Substitutions in a nanobody modelled against a HicA family toxin

The nanobody covered a surface of its target, a type II toxin-antitoxin system HicA family toxin, made of β-strands, the end of a helix and neighbouring loops. Methionine and leucine side chains formed a nonpolar patch there, bordered by histidine, threonine and charged residues. All structures and outcomes described here were computed predictions, and none was tested experimentally.

Target sequence: MSTLTIDAGELTAAEIIDALEDGQRVVVRLEMLGGVHEVTLRHDGTTYYCDTPTTLHKHDSADEMRTCIERMGYGRD

Starting nanobody: QVQLVESGGGVVQPGRSLRLSCAASGFTLSDYPMGWYRQAPGKQRELVASILGDYGEAYYADSVKGRFTISRDNSKNTMYLQMNSLKPEDTAVYYCAKLNFRLRGGEGDVWGQGTQVTVSS

Predicted complex (target, then binder):
Amino acid sequence: MSTLTIDAGELTAAEIIDALEDGQRVVVRLEMLGGVHEVTLRHDGTTYYCDTPTTLHKHDSADEMRTCIERMGYGRD
Amino acid sequence: QVQLVESGGGVVQPGRSLRLSCAASGFTLSDYPMGWYRQAPGKQRELVASILGDYGEAYYADSVKGRFTISRDNSKNTMYLQMNSLKPEDTAVYYCAKLNFRLRGGEGDVWGQGTQVTVSS
Repeated sequence: MSTLTIDAGELTAAEIIDALEDGQRVVVRLEMLGGVHEVTLRHDGTTYYCDTPTTLHKHDSADEMRTCIERMGYGRD
Repeated sequence: QVQLVESGGGVVQPGRSLRLSCAASGFTLSDYPMGWYRQAPGKQRELVASILGDYGEAYYADSVKGRFTISRDNSKNTMYLQMNSLKPEDTAVYYCAKLNFRLRGGEGDVWGQGTQVTVSS
């Protein structure tokens, strides 16, 4: 499993989903509160995940994951 | 049509608490990252707390960690900032904002009008 590290907005939501479906883990860097915070996006073949250091968030479909990516601003429009 | 309205500010003594409210209209607050900023006289506006989308992950500036708690009530489309153990240094106008991580520094793209918090003896 390869890891792709991006800044928020560096890739489109579609490009992120493509990377996840190709088996890559995508780490999104968020600048806030004087630091860099990371969210890990991944797909296990069935479920999409958004991981933070404290929680795990699941999405059952690519459409749900894409919506999350777009609303959070992880991906470029 | 998209609007944020803050309330709950006031004048309080050091060590006391306040709860700020941010009512959203024109969008579903829980679908977006949201934040509380503050601006003290003569200083730049700074993000002090943020809460991420559906899942409610909360992040805090070091200066307020352990004293402030961000939360929301999705049935009221409202975000809150519980401010405990207030200090004179917390004196500022507090703003709620809809954040956008595509913007550098996670800047807000929709802002409220602000509510004044004054902590003095």

Numbering runs sequentially along each chain rather than by an antibody scheme. At the start, the binder's CDR1 lay against target Arg71 and Met72, CDR2 reached from the helix across the strands, and CDR3 met the nonpolar patch and the C-terminal loop. Framework Leu47 touched target Leu33. This design was the first running best.

1. The first round combined L52I and F101Y. Leu52 in CDR2 had touched target Met72, and Phe101 in CDR3 had rested on target Leu30, Met32 and Met72. The variant was predicted to be a weaker binder than the running best and was dropped. It could not be placed reliably on the target. A hydroxyl in the nonpolar patch or a β-branched residue at position 52 may have fitted poorly, but the two were not separated.

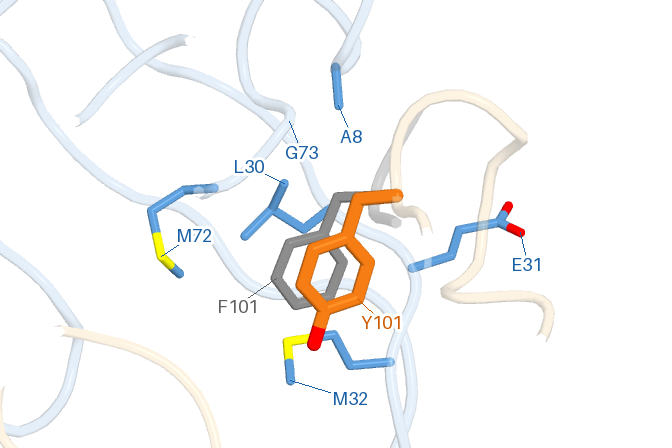
F101Y, with the old side chain in gray, the new one in orange, and target residues including Leu30, Met32 and Met72 in blue. Each close-up shows one of several predicted models, with close polar atoms joined by dashes; the text counts only contacts that most of the models share.

2. L52M alone replaced the leucine lying against target Met72. Predicted binding held steady, and the running best was unchanged. Met52 kept that contact, while binder Arg102 gained packing and a backbone hydrogen bond at target Gly75. A flexible nonpolar chain of similar size apparently served as well as leucine.

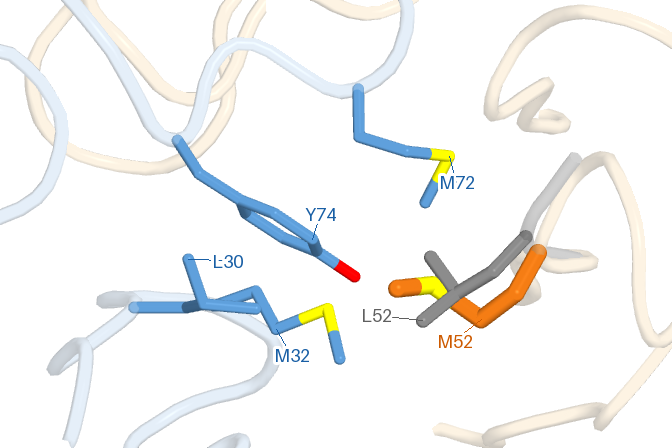
L52M beside target Leu30, Met32, Met72 and Tyr74.

3. D54E lengthened Asp54 in CDR2, which had no stable contact with the target. The substitution did not appreciably move predicted binding and was not kept. Glu54 also found no lasting partner, which probably explained the indifference.

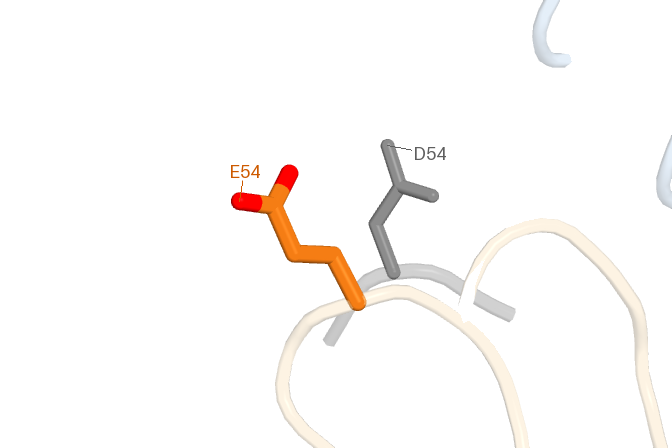
D54E, with no target residue near enough to draw.

4. L52I was paired with F101W, changing the leucine on target Met72 and the phenylalanine on target Leu30, Met32 and Met72. With both made, binding was expected to be poorer, and neither was retained. No dependable bound arrangement emerged. The indole may have been too large for the patch, although L52I, shared with round 1, could account for both results.

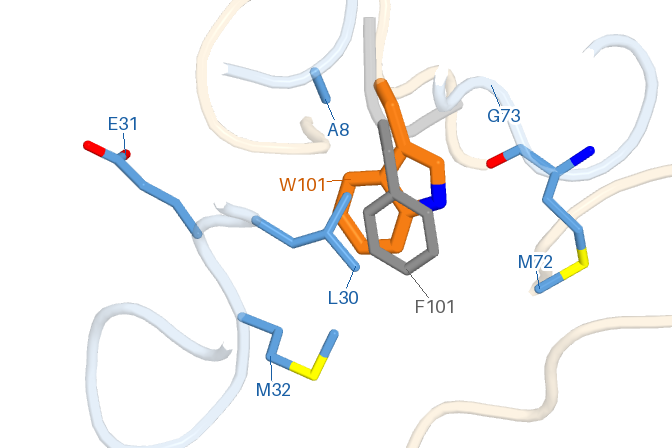
F101W near target Leu30, Met32 and Met72.

5. L52D and Y59A altered CDR2, where Leu52 had touched target Met72 and Tyr59 had lain against target Met32 and His37. This variant was modelled as a weaker binder than the running best and was discarded. Its position on the target was uncertain. Placing a carboxylate against methionine and removing an aromatic ring were both plausible costs.

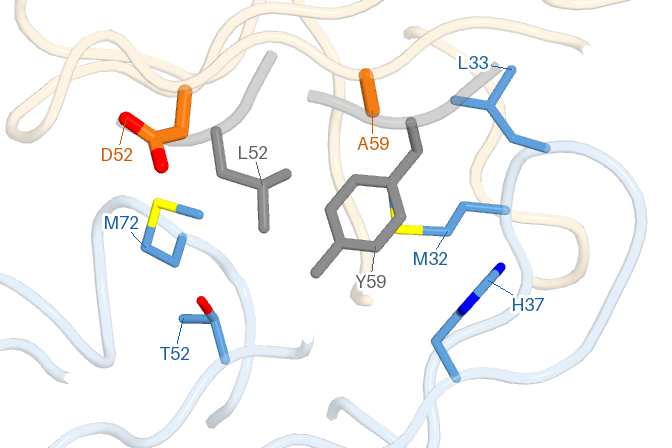
Y59A and L52D with target Met32, Leu33, His37, Thr52 and Met72.

6. Y32F removed the hydroxyl from Tyr32 in CDR1, which had rested against target Arg71. Computed binding stayed about level, and tyrosine was retained. Phe32 still met Arg71, and binder Arg102 gained a hydrogen bond to the backbone of target Gly75. The ring seemed sufficient for the arginine contact.

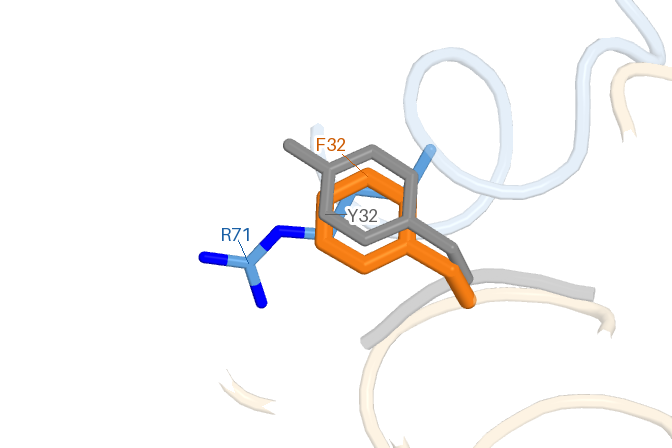
Y32F next to target Arg71.

7. D31Y and L52F replaced Asp31 in CDR1, which had formed a salt bridge with target Arg71, and the leucine on target Met72. The pair impaired predicted binding and was set aside. No reliable complex was obtained. Loss of the charge pair, crowding by a rigid ring at position 52, or both may have been responsible.

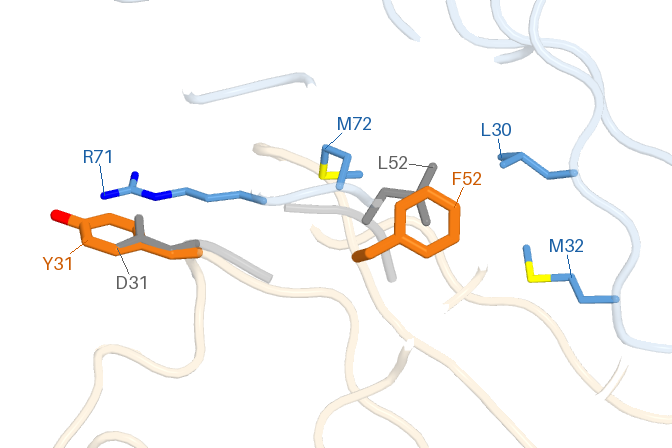
L52F and D31Y with target Leu30, Met32, Arg71 and Met72.

8. D54E and Y55F changed adjacent CDR2 residues, of which Asp54 had lacked a stable partner and Tyr55 had touched target His57. With these substitutions, binding was expected to be better, and the variant became the running best. Glu54 lay against target His57 and hydrogen-bonded to it and to target His59. Phe55 contacted target Val39, Cys50, Asp51, Thr52, Thr55 and His57. Without a hydroxyl to bury, the ring may have settled more closely onto the strands. Since D54E alone had been neutral, Y55F appeared necessary for the gain, whether by itself or together with Glu54.

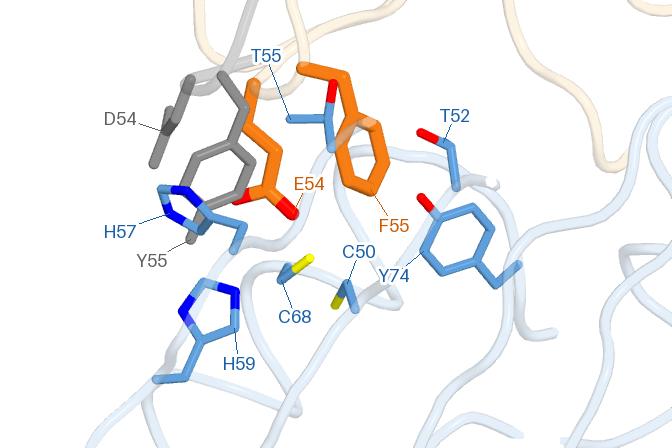
Y55F and D54E with target Cys50, Thr52, Thr55, His57 and His59.

9. G53P replaced Gly53 in CDR2, which had only grazed target Met72. The proline variant was predicted to bind more weakly than the running best and was rejected. Pro53 packed against Met72, but binder Glu54 lost its hydrogen bond to target His59, and binder Phe55 left target Val39 and Cys50. Proline's restricted backbone probably reshaped the loop at its neighbours' expense.

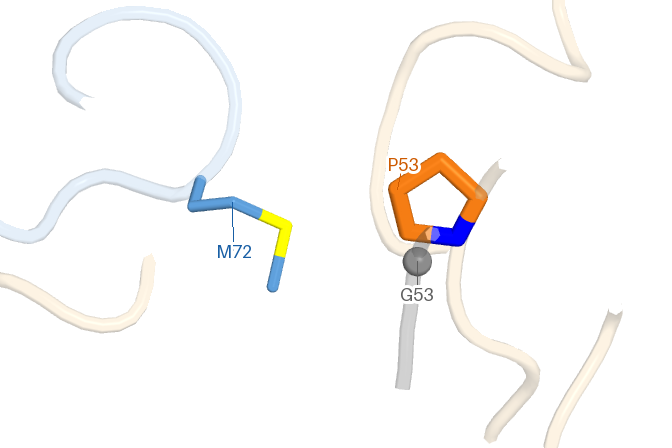
G53P beside target Met72.

10. L52M was combined with L99I. Leu52 now touched target Met32 and Met72, whereas Leu99 in CDR3 had no persistent target contact. Predicted binding was higher, and both substitutions were carried forward. Met52 touched target Met72, Ile99 made no lasting contact, and binder Glu54 reached target Cys50. These contacts did not clearly explain the gain. L52M had been neutral in round 2, but with a different CDR2, so neither substitution could be credited alone.

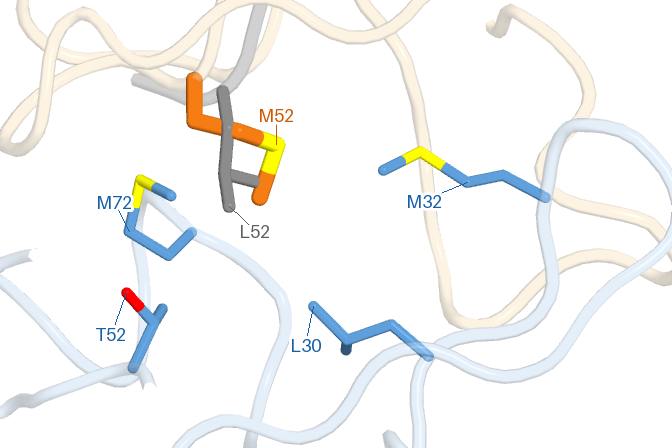
L52M with target Leu30, Met32, Thr52 and Met72.

11. D31E and R102K both preserved charge. Asp31 had paired with target Arg71. Arg102 in CDR3 had paired with target Asp77, touched target Gly73 and hydrogen-bonded to the target backbone at Glu70 and Gly75. Together the substitutions weakened modelled binding, and they were not kept. Both salt bridges survived, and Lys102 added contact with target Arg76, but the Glu70 bond disappeared. Elsewhere, binder Met52 reached target Met32 and binder Glu54 bonded to target His57. Lysine may have been unable to span the acceptors reached by arginine's guanidinium group, although a cost from Glu31 was not excluded.

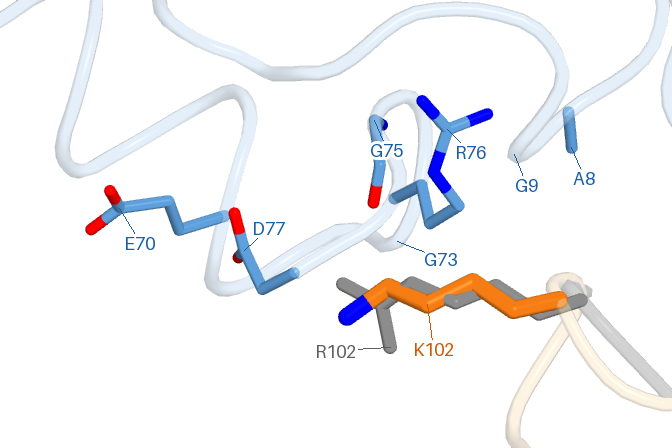
R102K with target Glu70, Gly73, Gly75, Arg76 and Asp77.

12. A58T changed Ala58 in CDR2, which had no regular contact with the target. With threonine there, binding was expected to improve, and this design became the running best. Thr58 made no stable contact either. Binder Leu47 and Met52 gained packing against target Met32, as did binder Arg102 against target Asp77, while binder Glu54 lost its contacts with target Cys50 and His59. The effect was presumably indirect, perhaps because threonine favors an extended backbone between the contacting binder residues Glu57 and Tyr59.

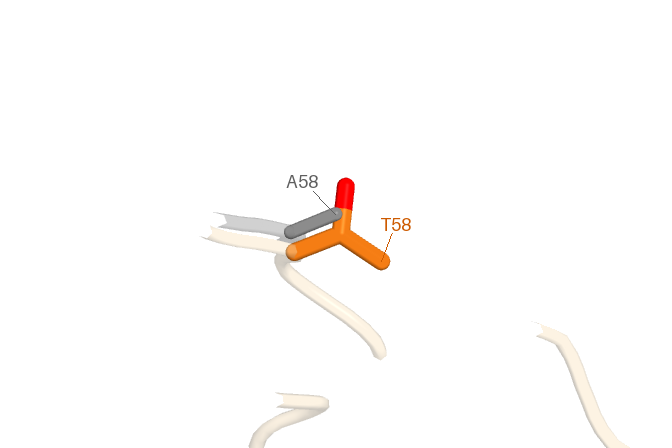
A58T, with no target residue within drawing distance.

13. D109N removed the charge of Asp109 in CDR3, a residue without a lasting target contact. The variant was predicted to be a far weaker binder than the running best and was dropped. Asn109 likewise had no target partner. Binder Arg102 exchanged packing on target Asp77 for target Gly9, binder Leu47 left target Met32, and the backbone of binder Gly105 lost a hydrogen bond to target Glu31. The aspartate may have helped hold CDR3 in shape.

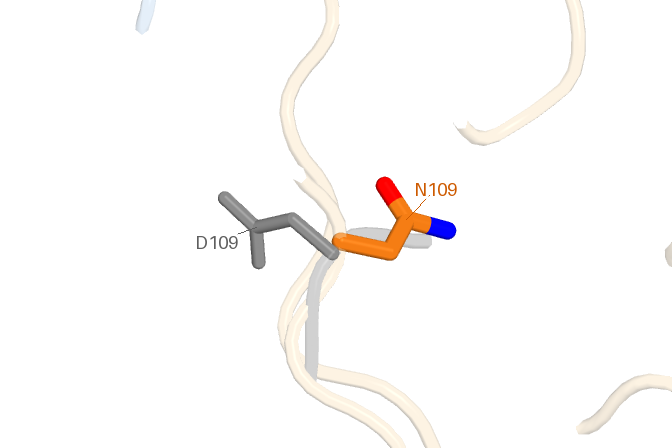
D109N, with no target residue close enough to show.

14. P33S and E57S replaced Pro33 in CDR1, which had rested on target Met72, and Glu57 in CDR2, which had hydrogen-bonded to target Thr52 and Thr55. Computed binding was much lower, and the running best stood. The variant had no well-defined placement. Serine probably offered too little nonpolar surface at position 33 or too little reach at position 57, but the effects were not separable.

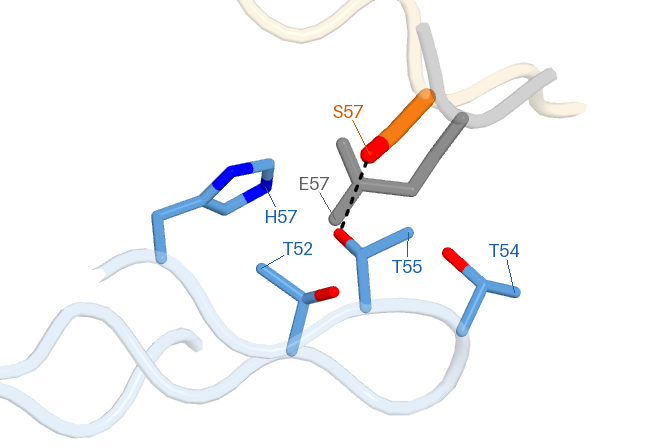
E57S with target Thr52, Thr54, Thr55 and His57.

15. F55S removed the CDR2 ring that lay against target Cys50 and His57. This single substitution greatly impaired predicted binding and was discarded. Ser55 touched only target Thr55. Binder Arg102 also lost its packing on target Asp77, and binder Gly105 its bond to target Glu31. A small polar side chain apparently could not cover the strand surface, and the disturbance seemed to spread to CDR3.

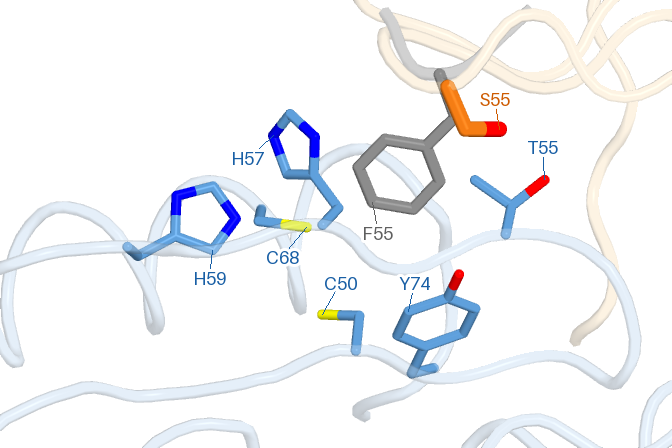
F55S with target Cys50, Thr55, His57 and His59.

16. E54T and F101Y changed Glu54, by then only brushing target His59, and Phe101, which sat on target Leu30 and Met32. With both in place, binding was expected to be far poorer, and neither was adopted. The complex could not be modelled with confidence. The result echoed round 1 and suggested that the patch disfavored a hydroxyl, although F101Y was never tested alone.

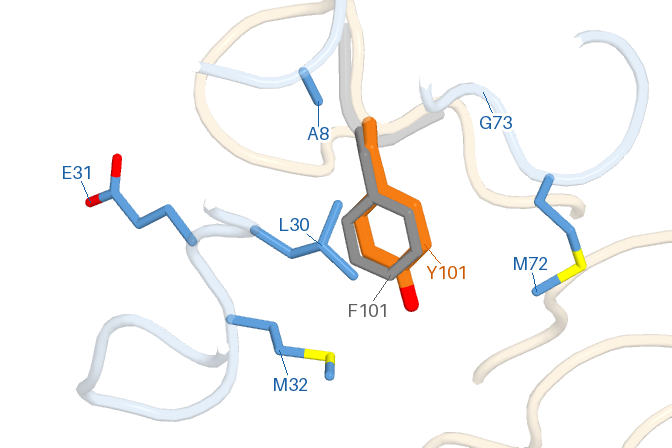
F101Y among target Leu30, Glu31, Met32 and Met72.

17. G53I and G106Y added side chains to Gly53 in CDR2, which had skimmed target Met72, and Gly106 in CDR3, which had shared a backbone-to-backbone hydrogen bond with target Glu31. The variant was modelled as a much weaker binder than the running best and was rejected. No trustworthy binding geometry was found. Either glycine may have allowed a close approach or a backbone conformation unavailable to bulky residues.

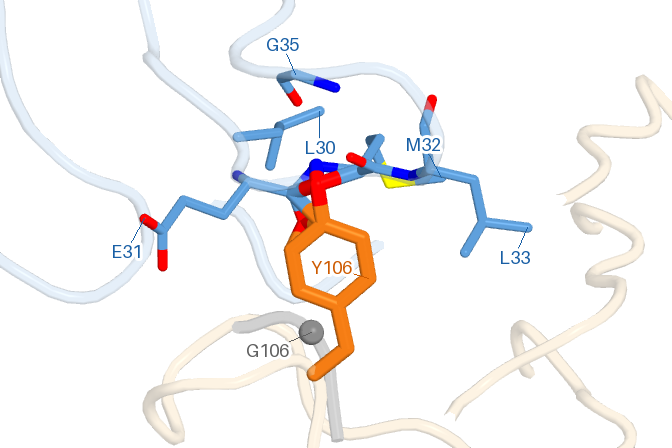
G106Y near target Leu30, Glu31, Met32, Leu33 and Gly35.

18. E107R reversed the charge of Glu107 in CDR3, which had no stable target partner. Predicted binding was essentially unchanged, and the substitution was not kept. Arg107 found no partner either, consistent with a side chain facing solvent.

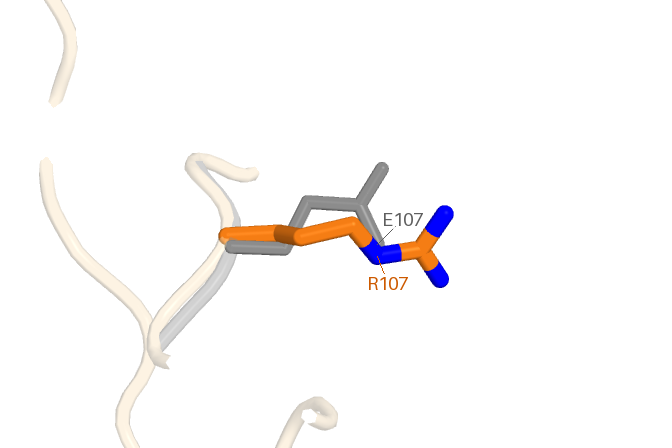
E107R, with no target residue near enough to appear.

The best design overall came from round 12 and carried L52M, D54E, Y55F, A58T and L99I. It was predicted to bind far better than the starting nanobody, with moderate confidence in the modelled interface.

Final nanobody: QVQLVESGGGVVQPGRSLRLSCAASGFTLSDYPMGWYRQAPGKQRELVASIMGEFGETYYADSVKGRFTISRDNSKNTMYLQMNSLKPEDTAVYYCAKINFRLRGGEGDVWGQGTQVTVSS

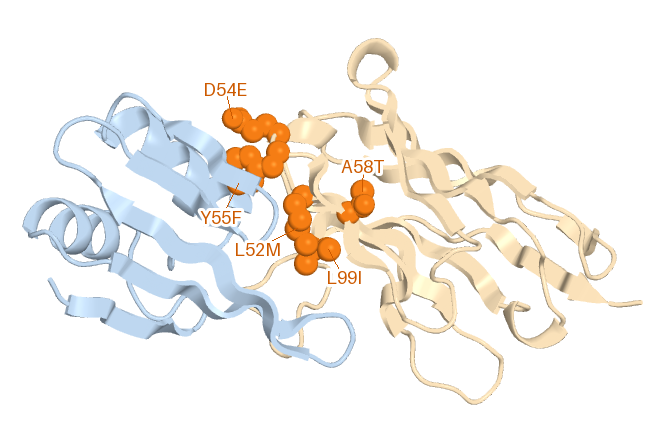
The whole final complex, with the target in pale blue, the binder in pale orange and the side chains that differ from the start as orange spheres.

The predictions favored nonpolar cover over target Leu30, Met32, Leu33 and Met72, supplied by binder Pro33, Leu47, Tyr59, Phe101 and a methionine or leucine at position 52. They also favored phenylalanine at binder position 55, against target Cys50 and His57. Around this core, binder Asp31 and an aromatic ring at position 32 met target Arg71, binder Glu57 bonded to target Thr52 and Thr55, and binder Arg102 engaged the helix end and C-terminal loop. The backbone of binder Gly105 and Gly106 bonded to target Glu31. Binder Thr58 and Asp109 were preferred despite having no stable target contact.

The clearest substitutions to avoid were G53P, F55S and D109N, each of which lowered predicted binding alone. Paired substitutions argued less firmly against hydroxylated or larger rings at binder position 101, β-branched, charged or aromatic residues at position 52, bulky replacements for the loop glycines, and changes to binder Asp31, Pro33, Glu57, Tyr59 or Arg102.